Designing a minibinder against a helical face of a rubrerythrin-domain protein

How do you cover a surface that is partly greasy and partly charged? On the helices of our target, a bacterial rubrerythrin diiron-binding domain-containing protein, alanines and larger hydrophobic side chains lie among glutamates and arginines. A partner has to shield the former from water without stranding the latter.

Here is the target sequence: MSAENPAPGVEQAIVTAIAFETRVRDTYREAMDASTDETGKRVFGLLAKEEQGHLDYLNSRLEQWRKTGVVTAEALETRVPPVDVIEQGAKKLRSHLAGEDRGEEVKMLQKAEEVERATSEFYREMVNTLEDEAQRMFARFLEIEEGHLAIVRAEIDALSGSGYFFDFGEFNLEA

And here is the 80-residue starting binder: RKKITSSDMAKIIFAVSKQWKNKTKDELPELFVEKLAEALGSDDTEEMEELLDEIKENSDDMDMLEFLDMLFDILEKFMN

Predicted complex (target, then binder):
Amino acid sequence: MSAENPAPGVEQAIVTAIAFETRVRDTYREAMDASTDETGKRVFGLLAKEEQGHLDYLNSRLEQWRKTGVVTAEALETRVPPVDVIEQGAKKLRSHLAGEDRGEEVKMLQKAEEVERATSEFYREMVNTLEDEAQRMFARFLEIEEGHLAIVRAEIDALSGSGYFFDFGEFNLEA
Amino acid sequence: RKKITSSDMAKIIFAVSKQWKNKTKDELPELFVEKLAEALGSDDTEEMEELLDEIKENSDDMDMLEFLDMLFDILEKFMN
Repeated sequence: MSAENPAPGVEQAIVTAIAFETRVRDTYREAMDASTDETGKRVFGLLAKEEQGHLDYLNSRLEQWRKTGVVTAEALETRVPPVDVIEQGAKKLRSHLAGEDRGEEVKMLQKAEEVERATSEFYREMVNTLEDEAQRMFARFLEIEEGHLAIVRAEIDALSGSGYFFDFGEFNLEA
Repeated sequence: RKKITSSDMAKIIFAVSKQWKNKTKDELPELFVEKLAEALGSDDTEEMEELLDEIKENSDDMDMLEFLDMLFDILEKFMN
């Protein structure tokens, strides 16, 4: 990379991540509140709680940066399993022959997918641009957001095909 | 109405955010509108100039998070 193409600083990257994660969290909260399906509320609620944890983490890292001029990649845990586990579990649960139910929940998931894709693409750019601790931090976020995107896609497919939510919480999965 | 994708949104936000400390409060709205017009493939300069004026009028005292939040609101209008 030439000196004539400056990368965003660490502070700008963290603030931008906060902006993305706030929108993702709010999308899941709105979906949780609007859903009338018990499994749907549980899925959206888990995802919203995950995003709040991301915001708490990012604000902590921003505070560290502003006070010290450095950021360290602290551990970030998730309850969302790896993408291949999600996809395998979703395949095993698609056994119903069901009528179509494409109400408000599919629209909410489609909005969530848009926001998660944008967030994942932002994190990918940060991984490609930043170095050292900041890069490792955003690489972890990218990994977790890819899982969120996989869940949302699996839910869209499940609702569109069978009319039932995929309850990834039923797998007793480890993060 | 022309639309942008999630990829366009991420690229536009990234392009603006990386220039936050390098550009003035007048220059940042211009950069945003330039990137948005490129993503739309639009030569509708009247709509873009009206948008630019609106952003400049409303952004004078915003910090970075407030500014990006406003840009997200605007971009969402072009995704739907």

The binder meets the target through its first and fourth helices, and each mutant is made from the current lead and compared with it. All structures and effects come from a prediction model, so real binding may differ.

We begin with Ile55Val/Leu65Val, which the calculation disfavors. Position 55, in the binder's third helix, has no steady target contact either way. Leu65, in the fourth, rests on the target's Val15, Ile18 and Ala19, while the shorter valine reaches only Ile18. Lost hydrophobic coverage is a plausible cause, though the replacements are not tested separately.

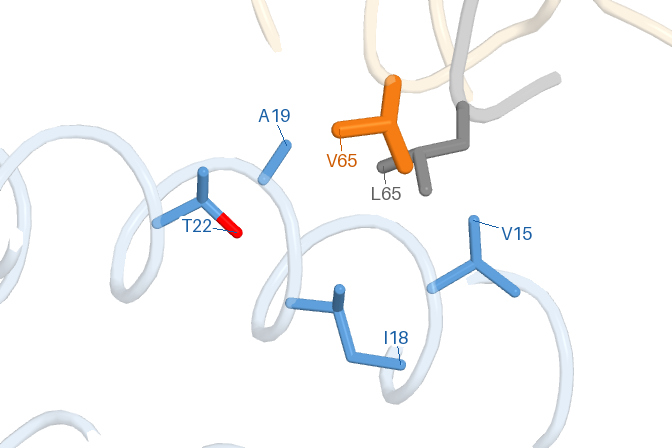
Leu65Val beside target Val15, Ile18, Ala19 and Thr22, with the old side chain gray, the new one orange and the target's residues blue. Here and below, any dashes link polar atoms that lie close in one sampled model; the discussion ignores those that don't recur across predictions.

Ser6His/Ser17Ala, both in the first helix, is favored and becomes the current lead. Ser6 hydrogen-bonds to the backbone of target Glu114 and touches Arg117 and Ala118. Histidine also bonds to Glu114, and now lies against all three. Ala17 gives up the serine's hydrogen bond to target Thr16 and only grazes that residue and Gln12. Either replacement could contribute.

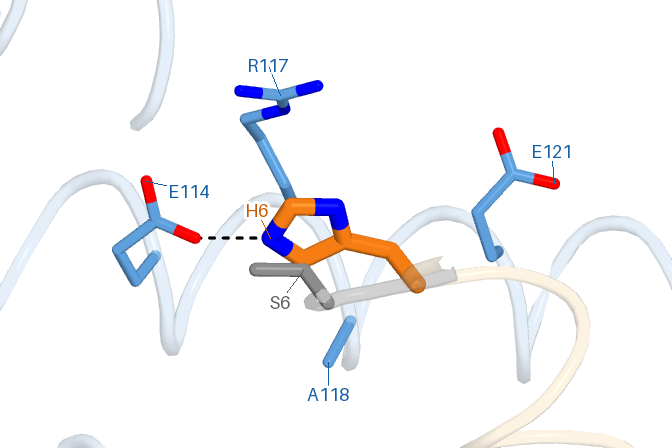
Ser6His with target Glu114, Arg117, Ala118 and Glu121.

Next door, Ser7Asn is strongly disfavored. In the current lead, Ser7 sits against the target's Glu121, and asparagine forms a hydrogen bond to it. That sounds useful, and the contacts do not explain the setback.

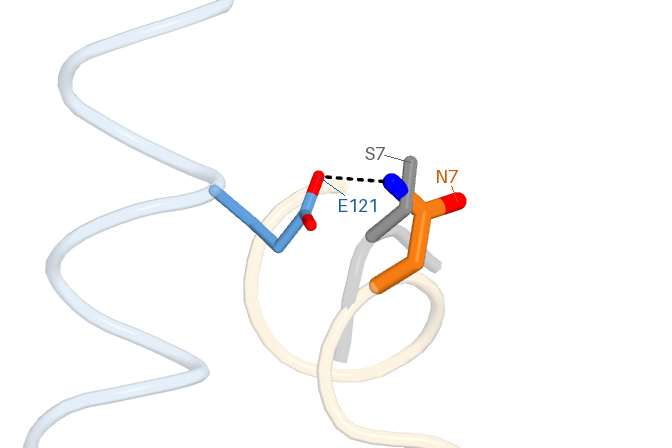
Ser7Asn with target Glu121.

His6Pro leaves the calculation essentially unmoved, so histidine stays. Proline cannot donate the hydrogen bond to target Glu114, but its ring still lies against Glu114, Arg117 and Ala118, and the binder's Met9 and Ala10 settle onto Ala118. The bond appears dispensable when packing is preserved.

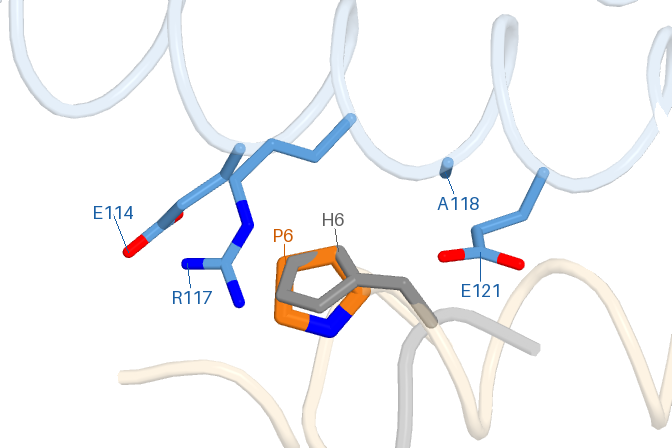
His6Pro with target Glu114, Arg117, Ala118 and Glu121.

At the same position, His6Asn is disfavored. Asparagine keeps the target's Arg117 and Ala118 but neither bonds to Glu114 nor leans on it. Set beside proline, this suggests that covering Glu114 is what matters.

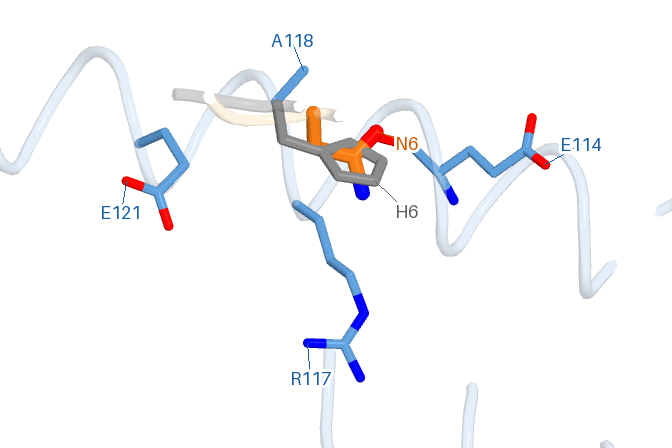
His6Asn with target Glu114, Arg117, Ala118 and Glu121.

Further along the first helix, the calculation disfavors Phe14Lys by a wide margin. The phenyl ring nestles among the target's Gln12, Ala13, Phe122 and Met126. Lysine trades all that for a salt bridge to Glu125, and the binder's Ser7 and Ala10 come away from target Glu121. An exposed ion pair, competing with water, seems poor payment for a buried ring.

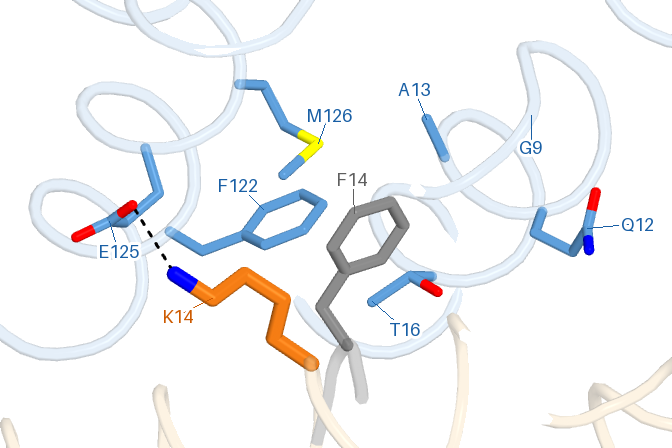
Phe14Lys with target Gln12, Ala13, Phe122, Glu125 and Met126.

The double mutant Lys11Asn/Glu76Tyr is disfavored. Lys11, in the first helix, touches target Glu125, whereas asparagine finds no steady partner. Glu76, in the fourth, forms salt bridges with target Arg23 and Lys111, and tyrosine instead rests on Lys111 and Glu114. Both replacements remove a charge that complements its neighbors, so either may be responsible.

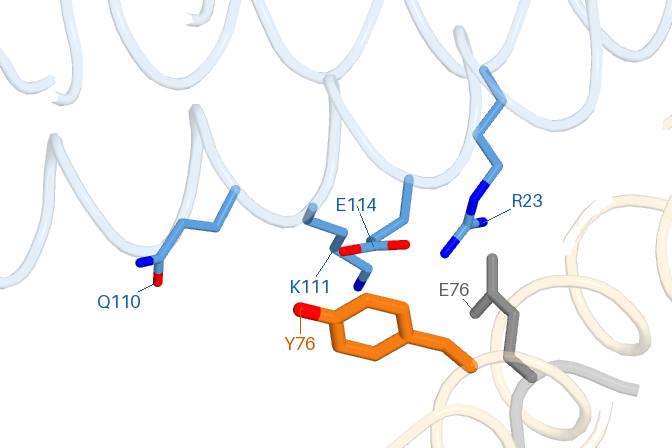
Glu76Tyr with target Arg23, Gln110, Lys111 and Glu114.

With Met9Ile, the calculation has no real preference, and methionine is kept. Either side chain, from the first helix, merely brushes the target's Ala118, so there is probably little to gain or lose.

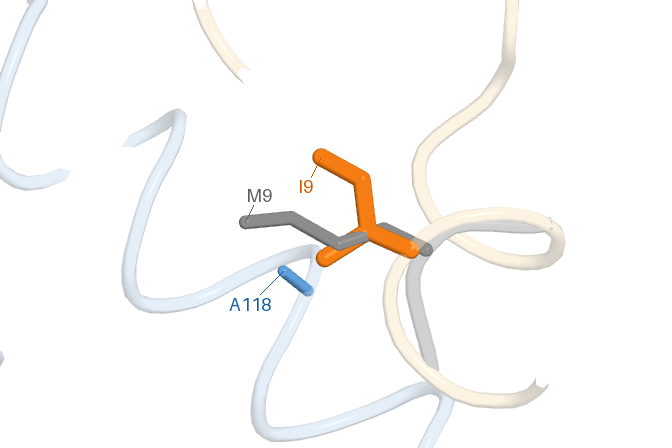
Met9Ile with target Ala118.

His6Ser/Leu65Glu is heavily disfavored. Serine recovers its bond to the backbone of target Glu114 but packs only against Ala118. Glu65 leaves the target's Ile18 and Ala19 for Val15, and the binder's Ile13 loses target Phe20. A carboxylate on a hydrophobic patch is likely costly, although we cannot separate that from the loss of histidine.

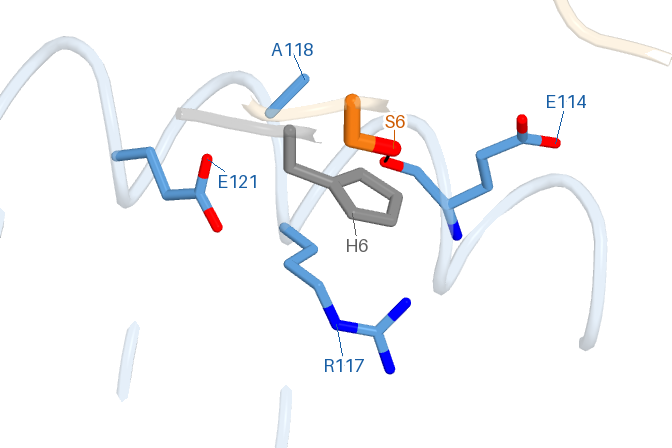
His6Ser with target Glu114, Arg117, Ala118 and Glu121.

Met64Gln, in the fourth helix, comes out about even and is not carried forward. Methionine touches the target's Gln12 and Val15. Glutamine keeps Val15, while the binder's Lys18 takes up contact with Gln12. This spot seems to accept a polar side chain of similar length.

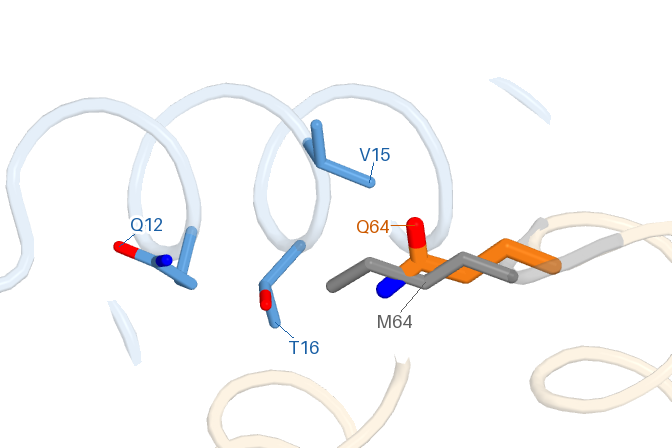
Met64Gln with target Gln12, Val15 and Thr16.

Back in the first helix, His6Ala is disfavored by the calculation. The methyl group still meets target Arg117 and Ala118, but both the bond and the packing with Glu114 disappear. This echoes asparagine and supports the same inference.

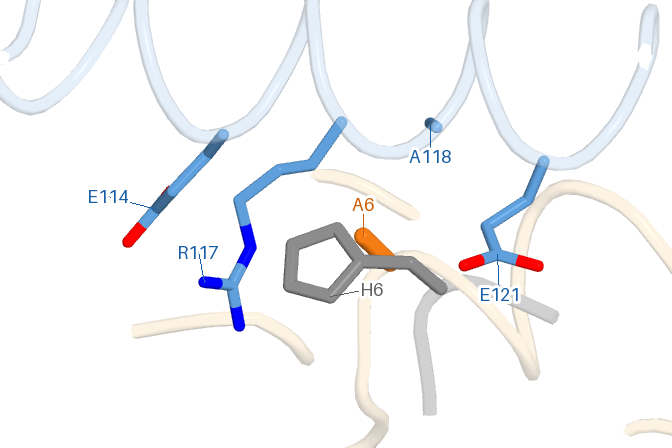
His6Ala with target Glu114, Arg117, Ala118 and Glu121.

The calculation favors Phe14Trp, and this mutant becomes the current lead. Tryptophan has the same target neighbors as phenylalanine: Gln12, Ala13, Phe122 and Met126. With no new partner to point to, we can only infer that the larger ring fills this mostly nonpolar space more completely.

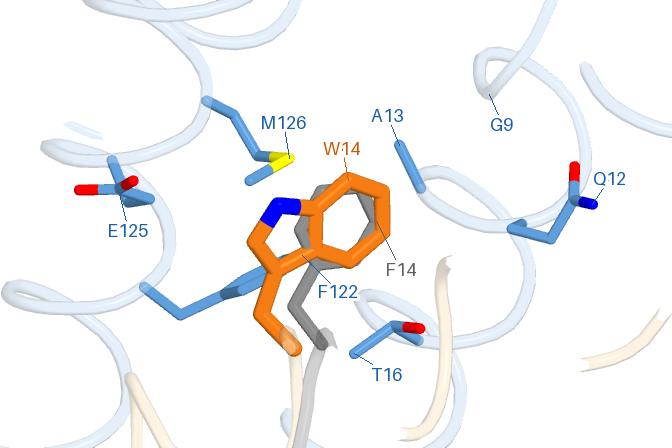
Phe14Trp with target Gln12, Ala13, Thr16, Phe122 and Met126.

In the fourth helix, Phe72Asp is sharply disfavored. Phenylalanine covers the target's Ala19, Phe20 and Arg23, while aspartate offers only a salt bridge to Arg23. The disturbance spreads, with the binder's His6 slipping off target Arg117 and Ala118. Again, an ion pair appears unable to stand in for aromatic packing.

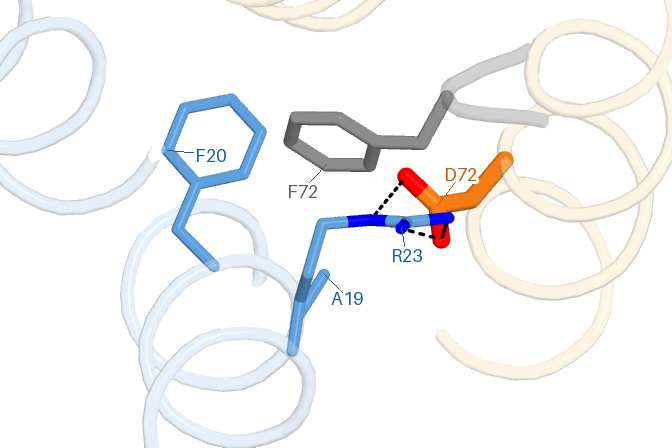
Phe72Asp with target Ala19, Phe20 and Arg23.

The charge reversal Asp69Lys, one turn away, is neither favored nor disfavored, and aspartate stays. The salt bridge to target Arg23 goes, and lysine lies against Thr22 instead. The binder's Asp73 and Glu76 also pair with that arginine, which may make this bridge expendable.

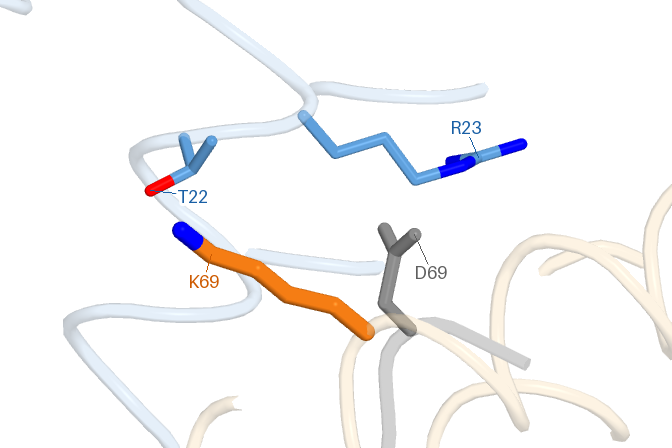
Asp69Lys with target Thr22 and Arg23.

Glu49Gln/Asp69Met makes little difference, so the current lead stands. Position 49, in the third helix, has no steady target contact before or after. Methionine swaps the salt bridge for packing on the target's Ala19, Thr22 and Arg23, and the binder's Asp73 loses its own bridge to Arg23. The new packing may offset the lost ion pairs.

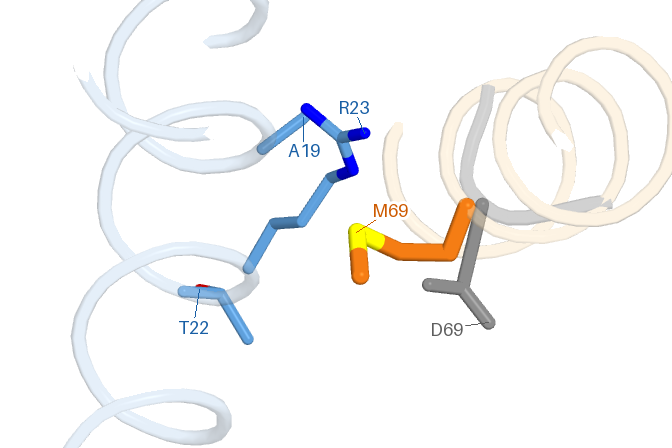
Asp69Met with target Ala19, Thr22 and Arg23.

His6Arg/Leu68His is strongly disfavored by the calculation. In the current lead, His6 lies on target Glu114, Arg117 and Ala118, and Leu68, in the fourth helix, covers Thr16 and Ala19. The model cannot place this mutant reliably, so we have no new contacts to read. A positive charge beside target Arg117, or a polar ring in place of leucine, could be at fault.

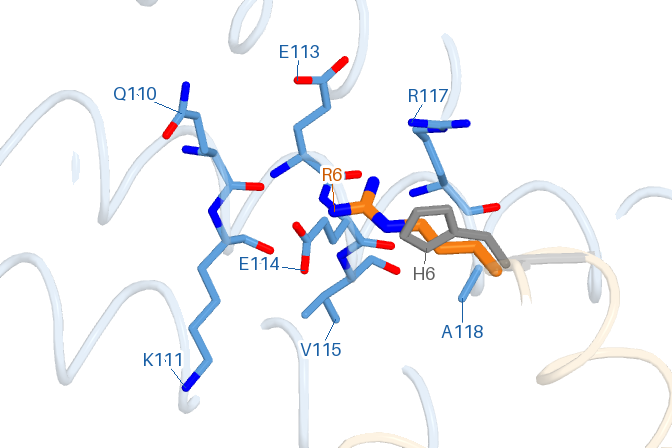
His6Arg, laid onto the earlier design's pose, with target Lys111, Glu114, Arg117 and Ala118.

For Phe72Gln/Glu76Arg, the calculation is again heavily against the mutant. The replacements remove the ring that covers target Ala19, Phe20 and Arg23, and turn a salt-bridge partner of Arg23 into a like charge. No trustworthy arrangement of the complex emerges, so lost packing and repulsion remain conjectures.

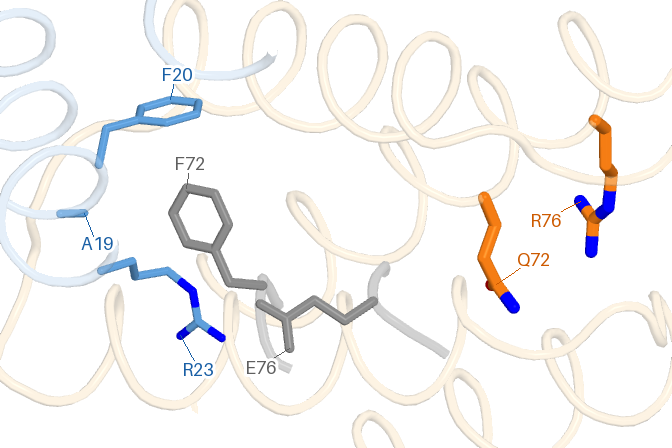
Phe72Gln/Glu76Arg, laid onto the earlier design's pose, with target Ala19, Phe20 and Arg23.

Ala17Tyr/Asp69Phe is disfavored by a large margin. Tyrosine touches target Thr16, as alanine does, and phenylalanine leans on Arg23 in place of the salt bridge. Meanwhile the binder's Met64 loses target Gln12, and its Leu68 loses Thr16. Since position 69 tolerates other long side chains, I suspect that tyrosine wedges the surfaces apart, but no mutant isolates it.

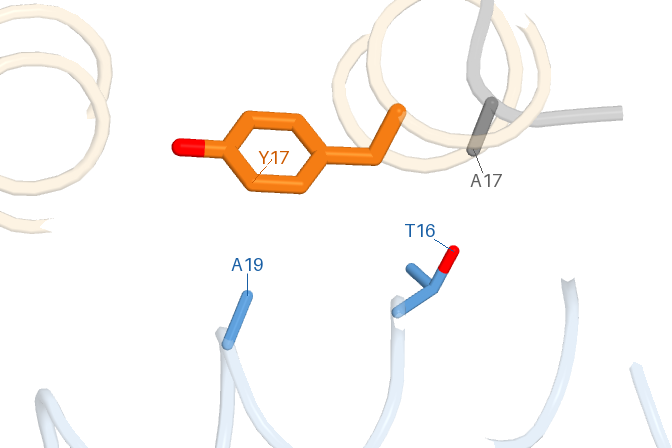
Ala17Tyr with target Thr16 and Ala19.

The best design overall is therefore Ser6His/Phe14Trp/Ser17Ala, which is favored over the starting binder and has a confidently predicted interface.

Its sequence is: RKKITHSDMAKIIWAVAKQWKNKTKDELPELFVEKLAEALGSDDTEEMEELLDEIKENSDDMDMLEFLDMLFDILEKFMN

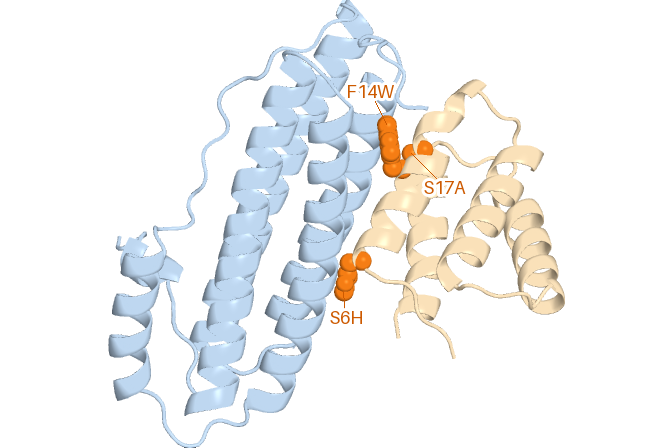
The whole final complex, with the target pale blue, the binder pale orange and the side chains that differ from the start as orange spheres.

So what does this target want? The predictions favor aromatic side chains at two binder positions: 14, where tryptophan does best against target Ala13, Phe122 and Met126, and 72, where phenylalanine covers target Ala19, Phe20 and Arg23. The binder's Ile13, Leu65 and Leu68 complete the modelled hydrophobic surface, though the leucines are tested only in double mutants and Ile13 not at all. At binder position 6, the predictions favor a side chain that lies against target Glu114 as well as Arg117 and Ala118, as histidine and proline do.

They also favor keeping serine at binder position 7 and, less certainly, a small residue at 17 and an acid at 76 facing target Arg23. Binder positions 9, 64 and 69 appear more forgiving. What they advise against is trading either aromatic ring for a charge, even one that makes a salt bridge, and probably shortening or charging the binder's Leu65. On this surface, well-fitted packing is predicted to count for more than an extra polar bond.